The binder covers a largely helical face of a hemerythrin-like domain-containing protein from Planctomycetales, where nonpolar and aromatic side chains lie among charged ones, many of them acidic. The binder is a 64-residue minibinder with four helices. All structures and binding effects here are computed, not measured, and may be mistaken.

Target sequence: MAIANTTSTVTVNAAFLKEIKDVNQDLWHIVAELREVTRNPYLVRSRRYQFVGMLEDLRDHLALHFALEEAYGYFDEPLKVDPRLSSRAKFLRSQHRELYLVACDLIDHAMQLHDGHNVRALARRLVAEYADFDTRLRRHEQAENELIQQEWDEDIGVGD

Starting binder: SSEGLSLKEALQELKKEGIIKRAIDEAFSRGSISFEEIVEMLKEKARKHNSPASRKVLEFLERR

This is the structural model for those sequences.
């Protein structure tokens, strides 16, 4: 049994969080483009300058996406919110920095393609690392969508 | 009309004008990863730019 720390809870504004996800379509286009390039390690190394640029675009769009979500999709609220939902919201909010730093690491690793050493092995590593990032981002987004749905269900339940 | 801009359209306009990237770059130039700083810098840039798109974005950012 965990002892809750203490002073305020975190909740999501379901409508704003959903709106922010809908607004940032350029982010999802970049993610999809990187998924296509990383289908084949040859593309990663043959297009290495383009690939680094795409990762930099990803990092910047991710930063905007998370900045909007944290400013307008997540709120500190009084302790009248379901503690399980609050713990999930806190966890999801904390993942933004983690995902952003993974994107930064991807850029740092991809810059090593310019050194010319072990570029085939590095390209295979980058494919795997991007696939892992893509999976983590997708799981994060799915968990946020589930939290949005649960917040709407609780609002409807209260109004019943 | 300018009052008919959606938030999505307004953000796309600010992106085309480089305002989004400048806000992100300036926020991070302060040596920390701070999403709150990005919002504050974007507010500052939107106030100075003062186009219909800037006003739409600023309206959203200032709601809290």
């Amino acid at each position: 049994m965990a002892i809750a720390n203490t002073t305020s809870t975190v909740t999501v504004n379901a409508a704003f969080l959903k709106e922010i996800k809908d607004v940032n379509q350029d982010l999802w286009h970049i993610v999809a483009e990187l998924r296509e390039v990383t289908r084949n390690p040859y593309l990663v190394r043959s297009r290495r300058y383009q690939f680094v640029g795409m990762l930099e675009d990803l990092r910047d769009h991710l930063a905007l996406h998370f900045a909007l979500e944290e400013a307008y999709g997540y709120f500190d609220e009084p302790l009248k919110v379901d503690p399980r939902l609050s713990s999930r919201a806190k966890f999801l909010r904390s993942q933004h920095r983690e995902l952003y730093l993974v994107a930064c690491d991807l850029i740092d690793h991809a810059m090593q393609l310019h050194d010319g050493h072990n570029v085939r092995a590095l390209a295979r590593r980058l494919v795997a690392e991007y696939a892992d990032f893509d999976t983590r981002l997708r799981r994060h987004e799915q968990a946020e969508n589930e939290l949005i749905q649960q917040e709407w269900d609780e609002d409807i339940g209260v109004g019943d | 009309s300018s009052e008919g801009l959606s938030l999505k359209e307004a953000l796309q306009e600010l992106k085309k004008e480089g305002i989004i990237k400048r806000a992100i770059d300036e926020a991070f130039s302060r040596g920390s990863i701070s999403f709150e700083e990005i919002v504050e810098m974007l507010k500052e840039k939107a106030r100075k730019h003062n186009s219909p798109a800037s006003r739409k974005v600023l309206e959203f950012l200032e709601r809290r």

Each step mutates the incumbent, the best design so far, and is compared with it.

Step 1 combines F35V, I38M and L61F, and ranks far worse. In the incumbent, Phe35 on the binder's third helix lies against the target's Phe66, Ala67, Glu70, His96, Arg97 and Tyr100, while its neighbour Ile38 covers target Ala63 and Ala67. The variant cannot be placed reliably. A small valine probably leaves the ring's space underfilled, but the three mutations cannot be judged separately.

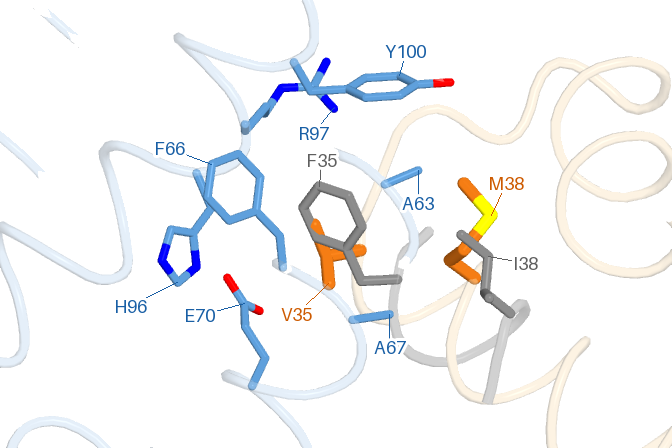
F35V and I38M beside target Ala63, Phe66, Ala67 and Tyr100, with old side chains gray, new ones orange and target residues blue. These views use one predicted model apiece and draw its polar contacts as dashes; only those that persist from model to model count as bonds in the text.

Step 2 tries K8R, F35L and I38M, which come out far behind in the prediction. Binder Lys8, on the first helix, rests against target Val23 in the incumbent. Again no dependable complex emerges. Leucine keeps position 35 hydrophobic but lacks a flat aromatic face, which may matter, though I38M is also common to both steps.

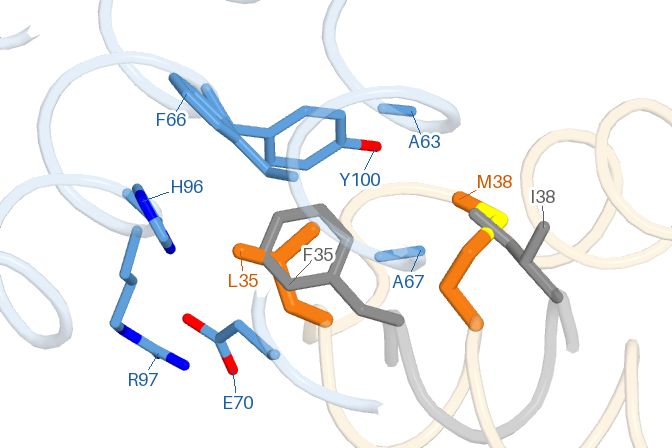
F35L and I38M among target Ala63, Phe66, Ala67, His96 and Tyr100.

Step 3 makes L61F alone and ranks about level, so the incumbent stays. Binder Leu61, on the fourth helix, leans on target Tyr72 and hydrogen-bonds to it through the backbone. Phenylalanine keeps both interactions and reaches target Leu68, while binder Ile38 loses target Ala63. The ring is tolerated, so it is an unlikely sole cause of the result in step 1.

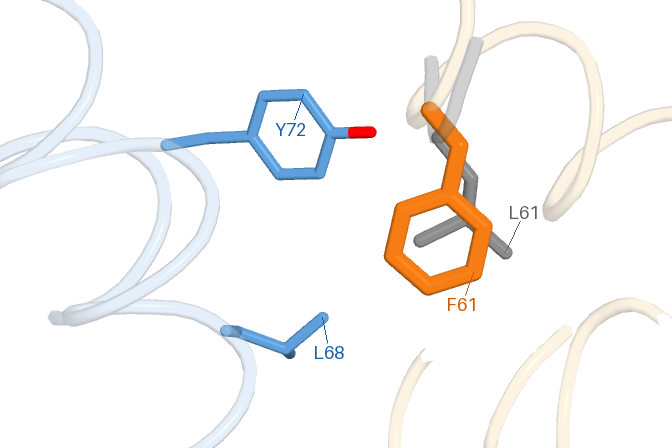
L61F next to target Leu68 and Tyr72.

Step 4 brings K8I, I24M and F35M, and the design is far less likely to bind, by the model. The original side chains meet target Val23, Asp60 and the patch around Phe66, respectively. The variant has no trustworthy placement to compare. Flexible methionine may be a poor substitute for a rigid ring at 35, though either companion could contribute.

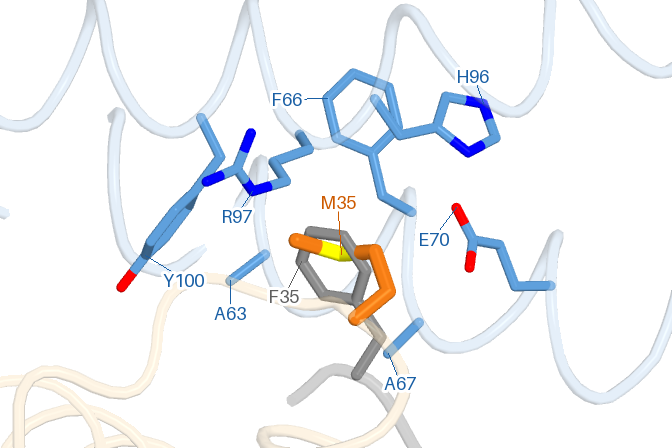
F35M with target Phe66, Ala67, Glu70, His96 and Tyr100.

In step 5, L11H, K15E and F60A together are expected to hurt badly. Binder Leu11 touches target Val23, Lys15 forms a salt bridge with target Asp26, and Phe60 lies against target Tyr72. The model finds no convincing arrangement afterwards. Plausibly, the mutations weaken nonpolar packing at both ends of the binder while putting a negative charge near an aspartate.

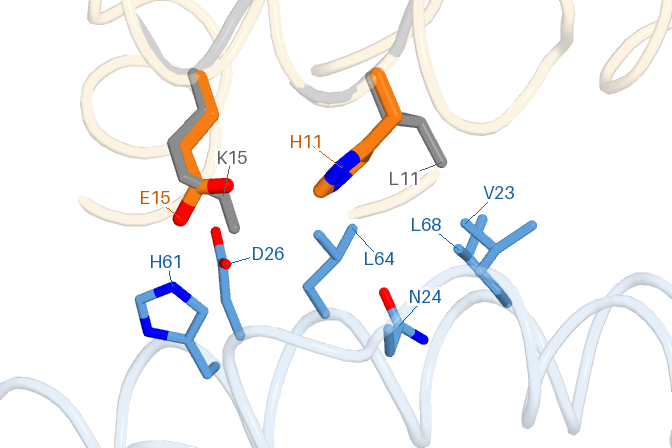
L11H and K15E, laid onto the earlier design's pose, near target Val23, Asp26, His61 and Leu64.

Step 6, with L11Q, K15N and I33K, ranks worse. Binder Gln11 still meets target Val23 and adds Leu64, but Asn15 gives up the Asp26 salt bridge and only grazes target His61. In the binder loop before the third helix, Ile33 covers target Tyr100 and Leu101. Lysine keeps Leu101 and the backbone hydrogen bond to target Arg97, but leaves Tyr100 and lies against that arginine. The lost bridge, the lost packing and the adjacent positive charges are all possible costs.

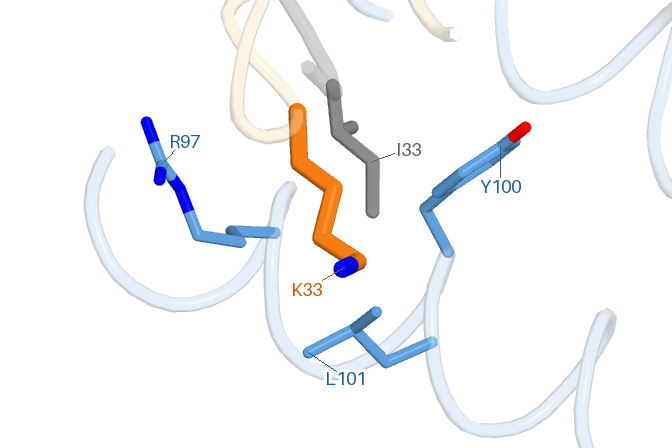
I33K beside target Arg97, Tyr100 and Leu101.

Step 7 makes E36I, which comes out far ahead in the prediction and becomes the incumbent. Binder Glu36, on the third helix, has no lasting contact with the target, whereas isoleucine settles against target Glu70. The likely benefit is twofold: a negative charge disappears near an acidic residue, and a nonpolar side chain can cover the carbon stem of that glutamate.

Other contacts shift too. Binder Lys15 now rests on target His61, Val39 reaches target Tyr72, and Arg63 pairs with target Glu19. Binder Asp25 also stops crowding the like-charged target Asp60. A single mutation seems to improve the seating of the whole binder.

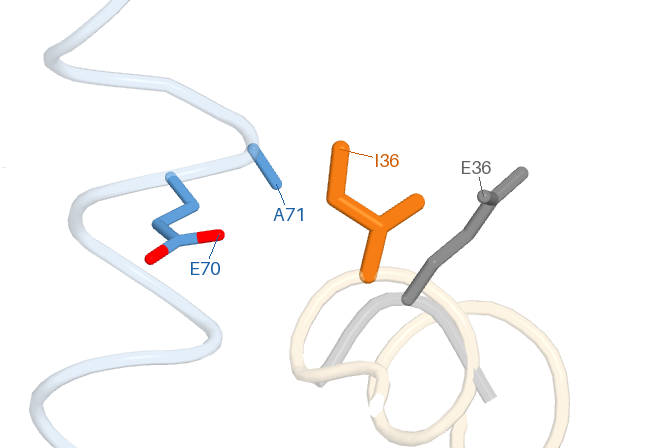
E36I next to target Glu70 and Ala71.

Step 8 pairs F35I with E37D and ranks far worse. Binder Phe35 now spans target Ala63 as well as its earlier partners, while Glu37 has no persistent partner on the target. The variant's position is too uncertain to read contacts from. Losing the ring is the obvious suspect, but aspartate favors helices less than glutamate and could unsettle the third helix.

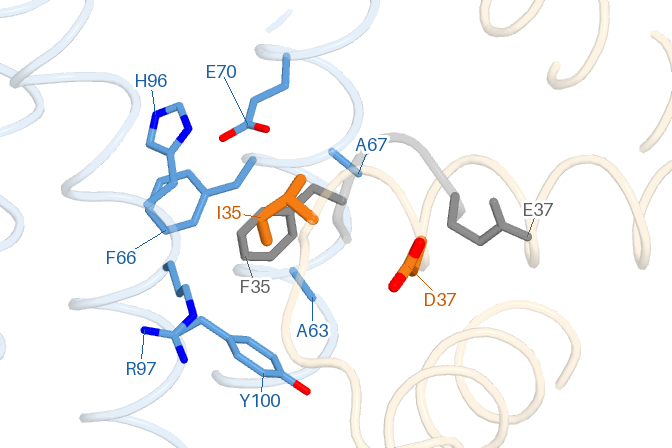
F35I and E37D near target Ala63, Phe66, Glu70 and Tyr100.

Step 9 introduces Q12R, K15Y and L61M, and the result is more likely to bind, by the model, so all three carry forward. On the binder's first helix, Arg12 turns the glutamine's hydrogen bond with target Asp26 into a salt bridge. Tyr15 surrenders the lysine's bridge to Asp26 and its hydrogen bond to target His61, and spreads over target Asp60, His61 and Leu64. The two appear to divide the work, one supplying charge and the other surface, although no mutation is isolated.

Binder Met61 keeps the leucine's interactions with target Tyr72, while binder Phe60 loses that ring. The bridge to target Glu19 passes from binder Arg63 to Arg64.

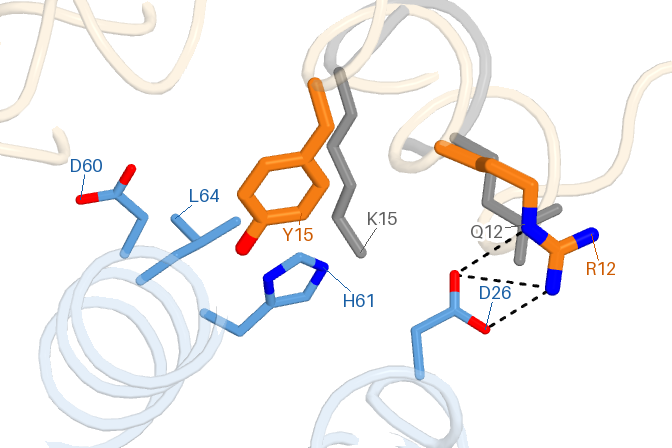
K15Y and Q12R facing target Asp26, Asp60, His61 and Leu64.

Step 10 tests I24H, F28Q and R64I, which fall far behind in the prediction. On the binder's second helix, Ile24 covers target Asp60 and Ala63, and Phe28 lies on target Tyr100. His24 trades Asp60 for target Arg59 and Tyr100, and both it and Gln28 hydrogen-bond to that tyrosine. Binder Phe35 loses Ala63. At the binder's tail, Ile64 keeps target Phe16 and Tyr72, and the Glu19 bridge returns to Arg63. The new hydrogen bonds apparently do not repay the lost nonpolar packing, perhaps because polar groups must shed water to form them.

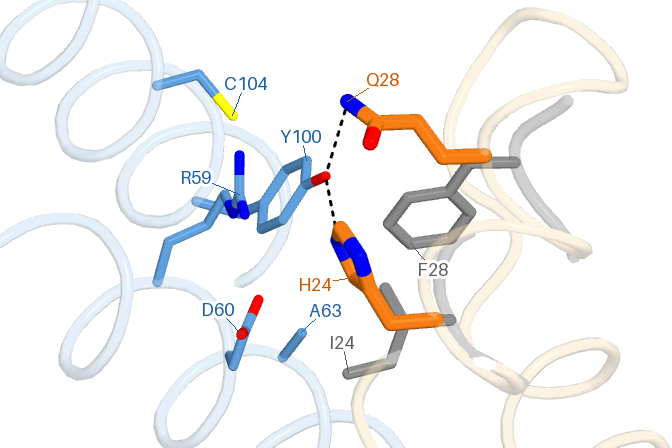
I24H and F28Q with target Arg59, Asp60, Ala63 and Tyr100.

In step 11, L7Y and F35E are expected to hurt severely. Binder Leu7 sits against target Val23 beforehand, and the variant gives no reliable bound structure. Glutamate at 35 would put a charge on a partly nonpolar patch, close to target Glu70. That seems the likelier problem, but the bulkier Tyr7 is not tested alone.

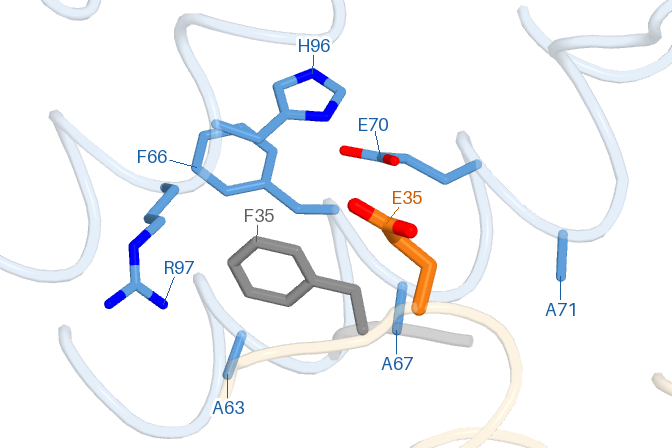
F35E among target Ala63, Phe66, Ala67, Glu70 and Arg97.

Step 12 makes G4N, with essentially no change in rank, and it is not kept. The position lies in the binder's opening loop, where neither glycine nor asparagine holds a contact with the target.

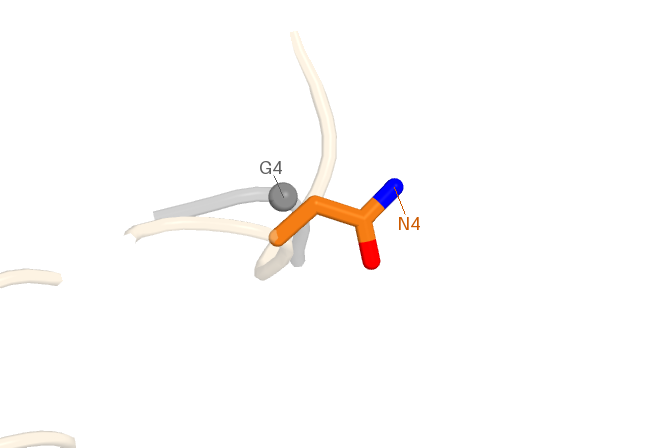
G4N, with no target residue close enough to be drawn.

Step 13 combines L7V and F35Y and ranks worse. Binder Val7 still touches target Val23. Tyr35 retains target Phe66, Ala67, Glu70 and His96, and hydrogen-bonds to the His96 backbone, but lets go of Ala63, Arg97 and Tyr100. Nearby, binder Ile36 loses target Glu70 and Ile38 loses Ala63, while Leu42 and Met61 pick up target Leu64 and Leu68, respectively. Accommodating the hydroxyl may shift the third helix, though L7V could share the cost.

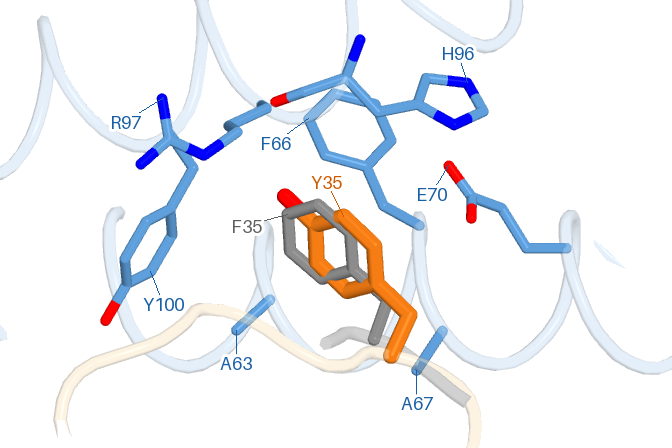
F35Y beside target Phe66, Ala67, Glu70, His96 and Tyr100.

Step 14, R30K, comes out even in the prediction, leaving the incumbent in place. This position on the binder's second helix stays positively charged and does not steadily engage the target with either side chain.

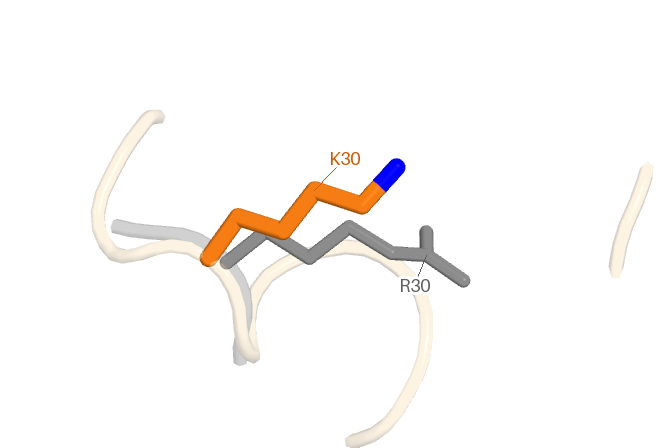
R30K, with no target residue near enough to appear.

Step 15 makes L11I and I20W, and the design is less likely to bind, by the model. Binder Leu11 only brushes target Val23, Asn24 and Leu64, whereas isoleucine sits firmly on Val23. Binder Trp20, on the second helix, keeps the isoleucine's contact with target Leu64 and adds His61. Binder Phe60 regains target Tyr72, and Arg64 loses target Glu19. These contacts do not clearly explain the decline, though tryptophan may be too bulky here.

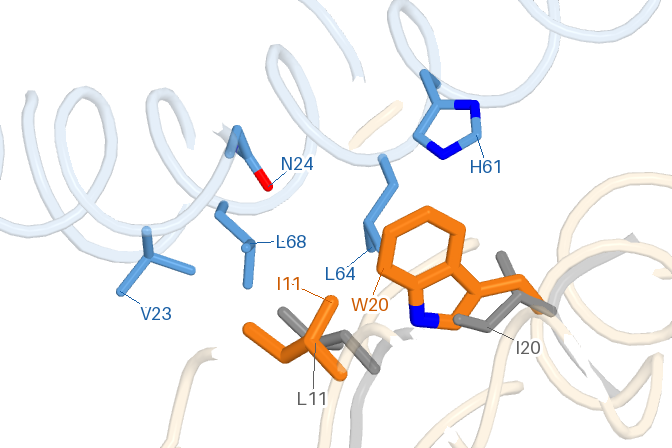
L11I and I20W near target Val23, Asn24, His61 and Leu64.

Step 16 applies I38V and V39A, which rank better and give a new incumbent. Both side chains on the binder's third helix shrink and still touch target Ala67. Position 38 gives up target Ala63, and position 39 gives up Ala71 and Tyr72.

Elsewhere, binder Leu11 settles on target Leu64, Phe60 returns to Tyr72, and Arg63 takes over the Glu19 bridge from Arg64. Binder Arg64 also leaves target Phe16, and Met61 loses its backbone hydrogen bond to Tyr72. Less bulk opposite Ala67 may let the helices sit more comfortably, but the two mutations cannot be credited separately.

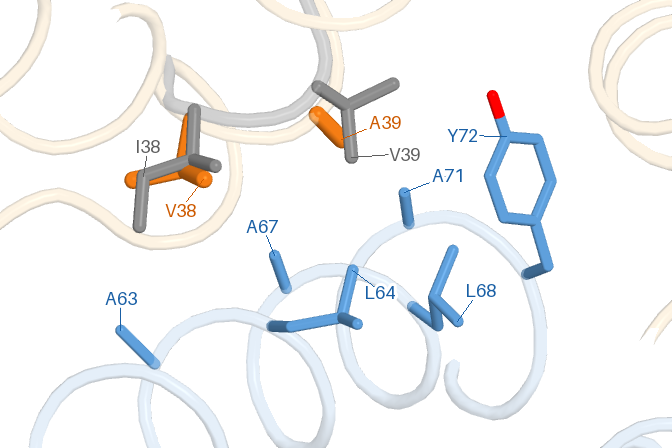
V39A and I38V facing target Ala63, Ala67, Ala71 and Tyr72.

Step 17 makes F35I alone, and it comes out behind in the prediction. Binder Ile35 keeps target Phe66, Ala67, Glu70 and Tyr100 but no longer reaches Ala63, His96 or Arg97. Binder Ile33 regains a backbone hydrogen bond to Arg97, without making up the difference. This isolated change supports the inference that the patch needs the breadth of the ring. The drop is milder than in step 8, which includes E37D and starts from a different incumbent.

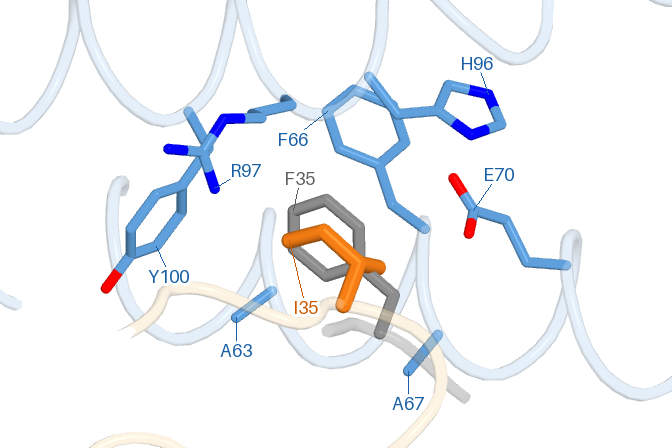
F35I with target Ala63, Phe66, Ala67, His96, Arg97 and Tyr100.

The best design is the one from step 16, carrying Q12R, K15Y, E36I, I38V, V39A and L61M. It ranks far better than the start, and its interface is predicted with confidence.

Final binder: SSEGLSLKEALRELYKEGIIKRAIDEAFSRGSISFIEVAEMLKEKARKHNSPASRKVLEFMERR

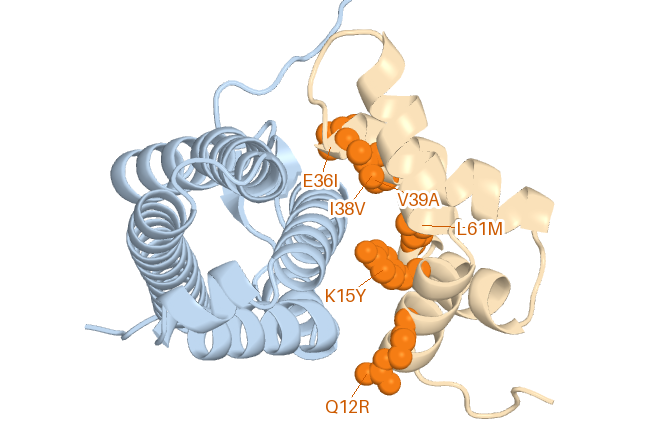
The whole final complex, with the target pale blue, the binder pale orange and side chains that differ from the start as orange spheres.

The predictions favor phenylalanine at binder position 35, spanning the target from Ala63 and Phe66 to His96 and Tyr100. Every design that replaces it ranks worse, although only isoleucine is tested alone. Beside it, isoleucine in place of glutamate at 36, facing target Glu70 and Ala71, gives the clearest predicted gain. The small pair Val38 and Ala39 suits the surface at target Ala67.

Around this centre, the model favors nonpolar binder residues: Ile20 on target Leu64, Ile24 on Asp60 and Ala63, Phe28 and Ile33 on Tyr100, and Phe60 and Met61 on Tyr72, with some latitude at 61. Positive charges meet the target's acids, with binder Arg12 at Asp26, Lys21 at Asp60 and Arg63 at Glu19. With Arg12 in place, binder Tyr15 can cover target Asp60 and His61 and hydrogen-bond to Asp57. Most of these preferences rest on combined mutations or on contacts alone.

The predictions argue against acidic side chains near target Glu70 or Asp26, against trading the nonpolar cover of target Tyr100 for polar groups, and against assuming that more bulk or more hydrogen bonds make a better fit.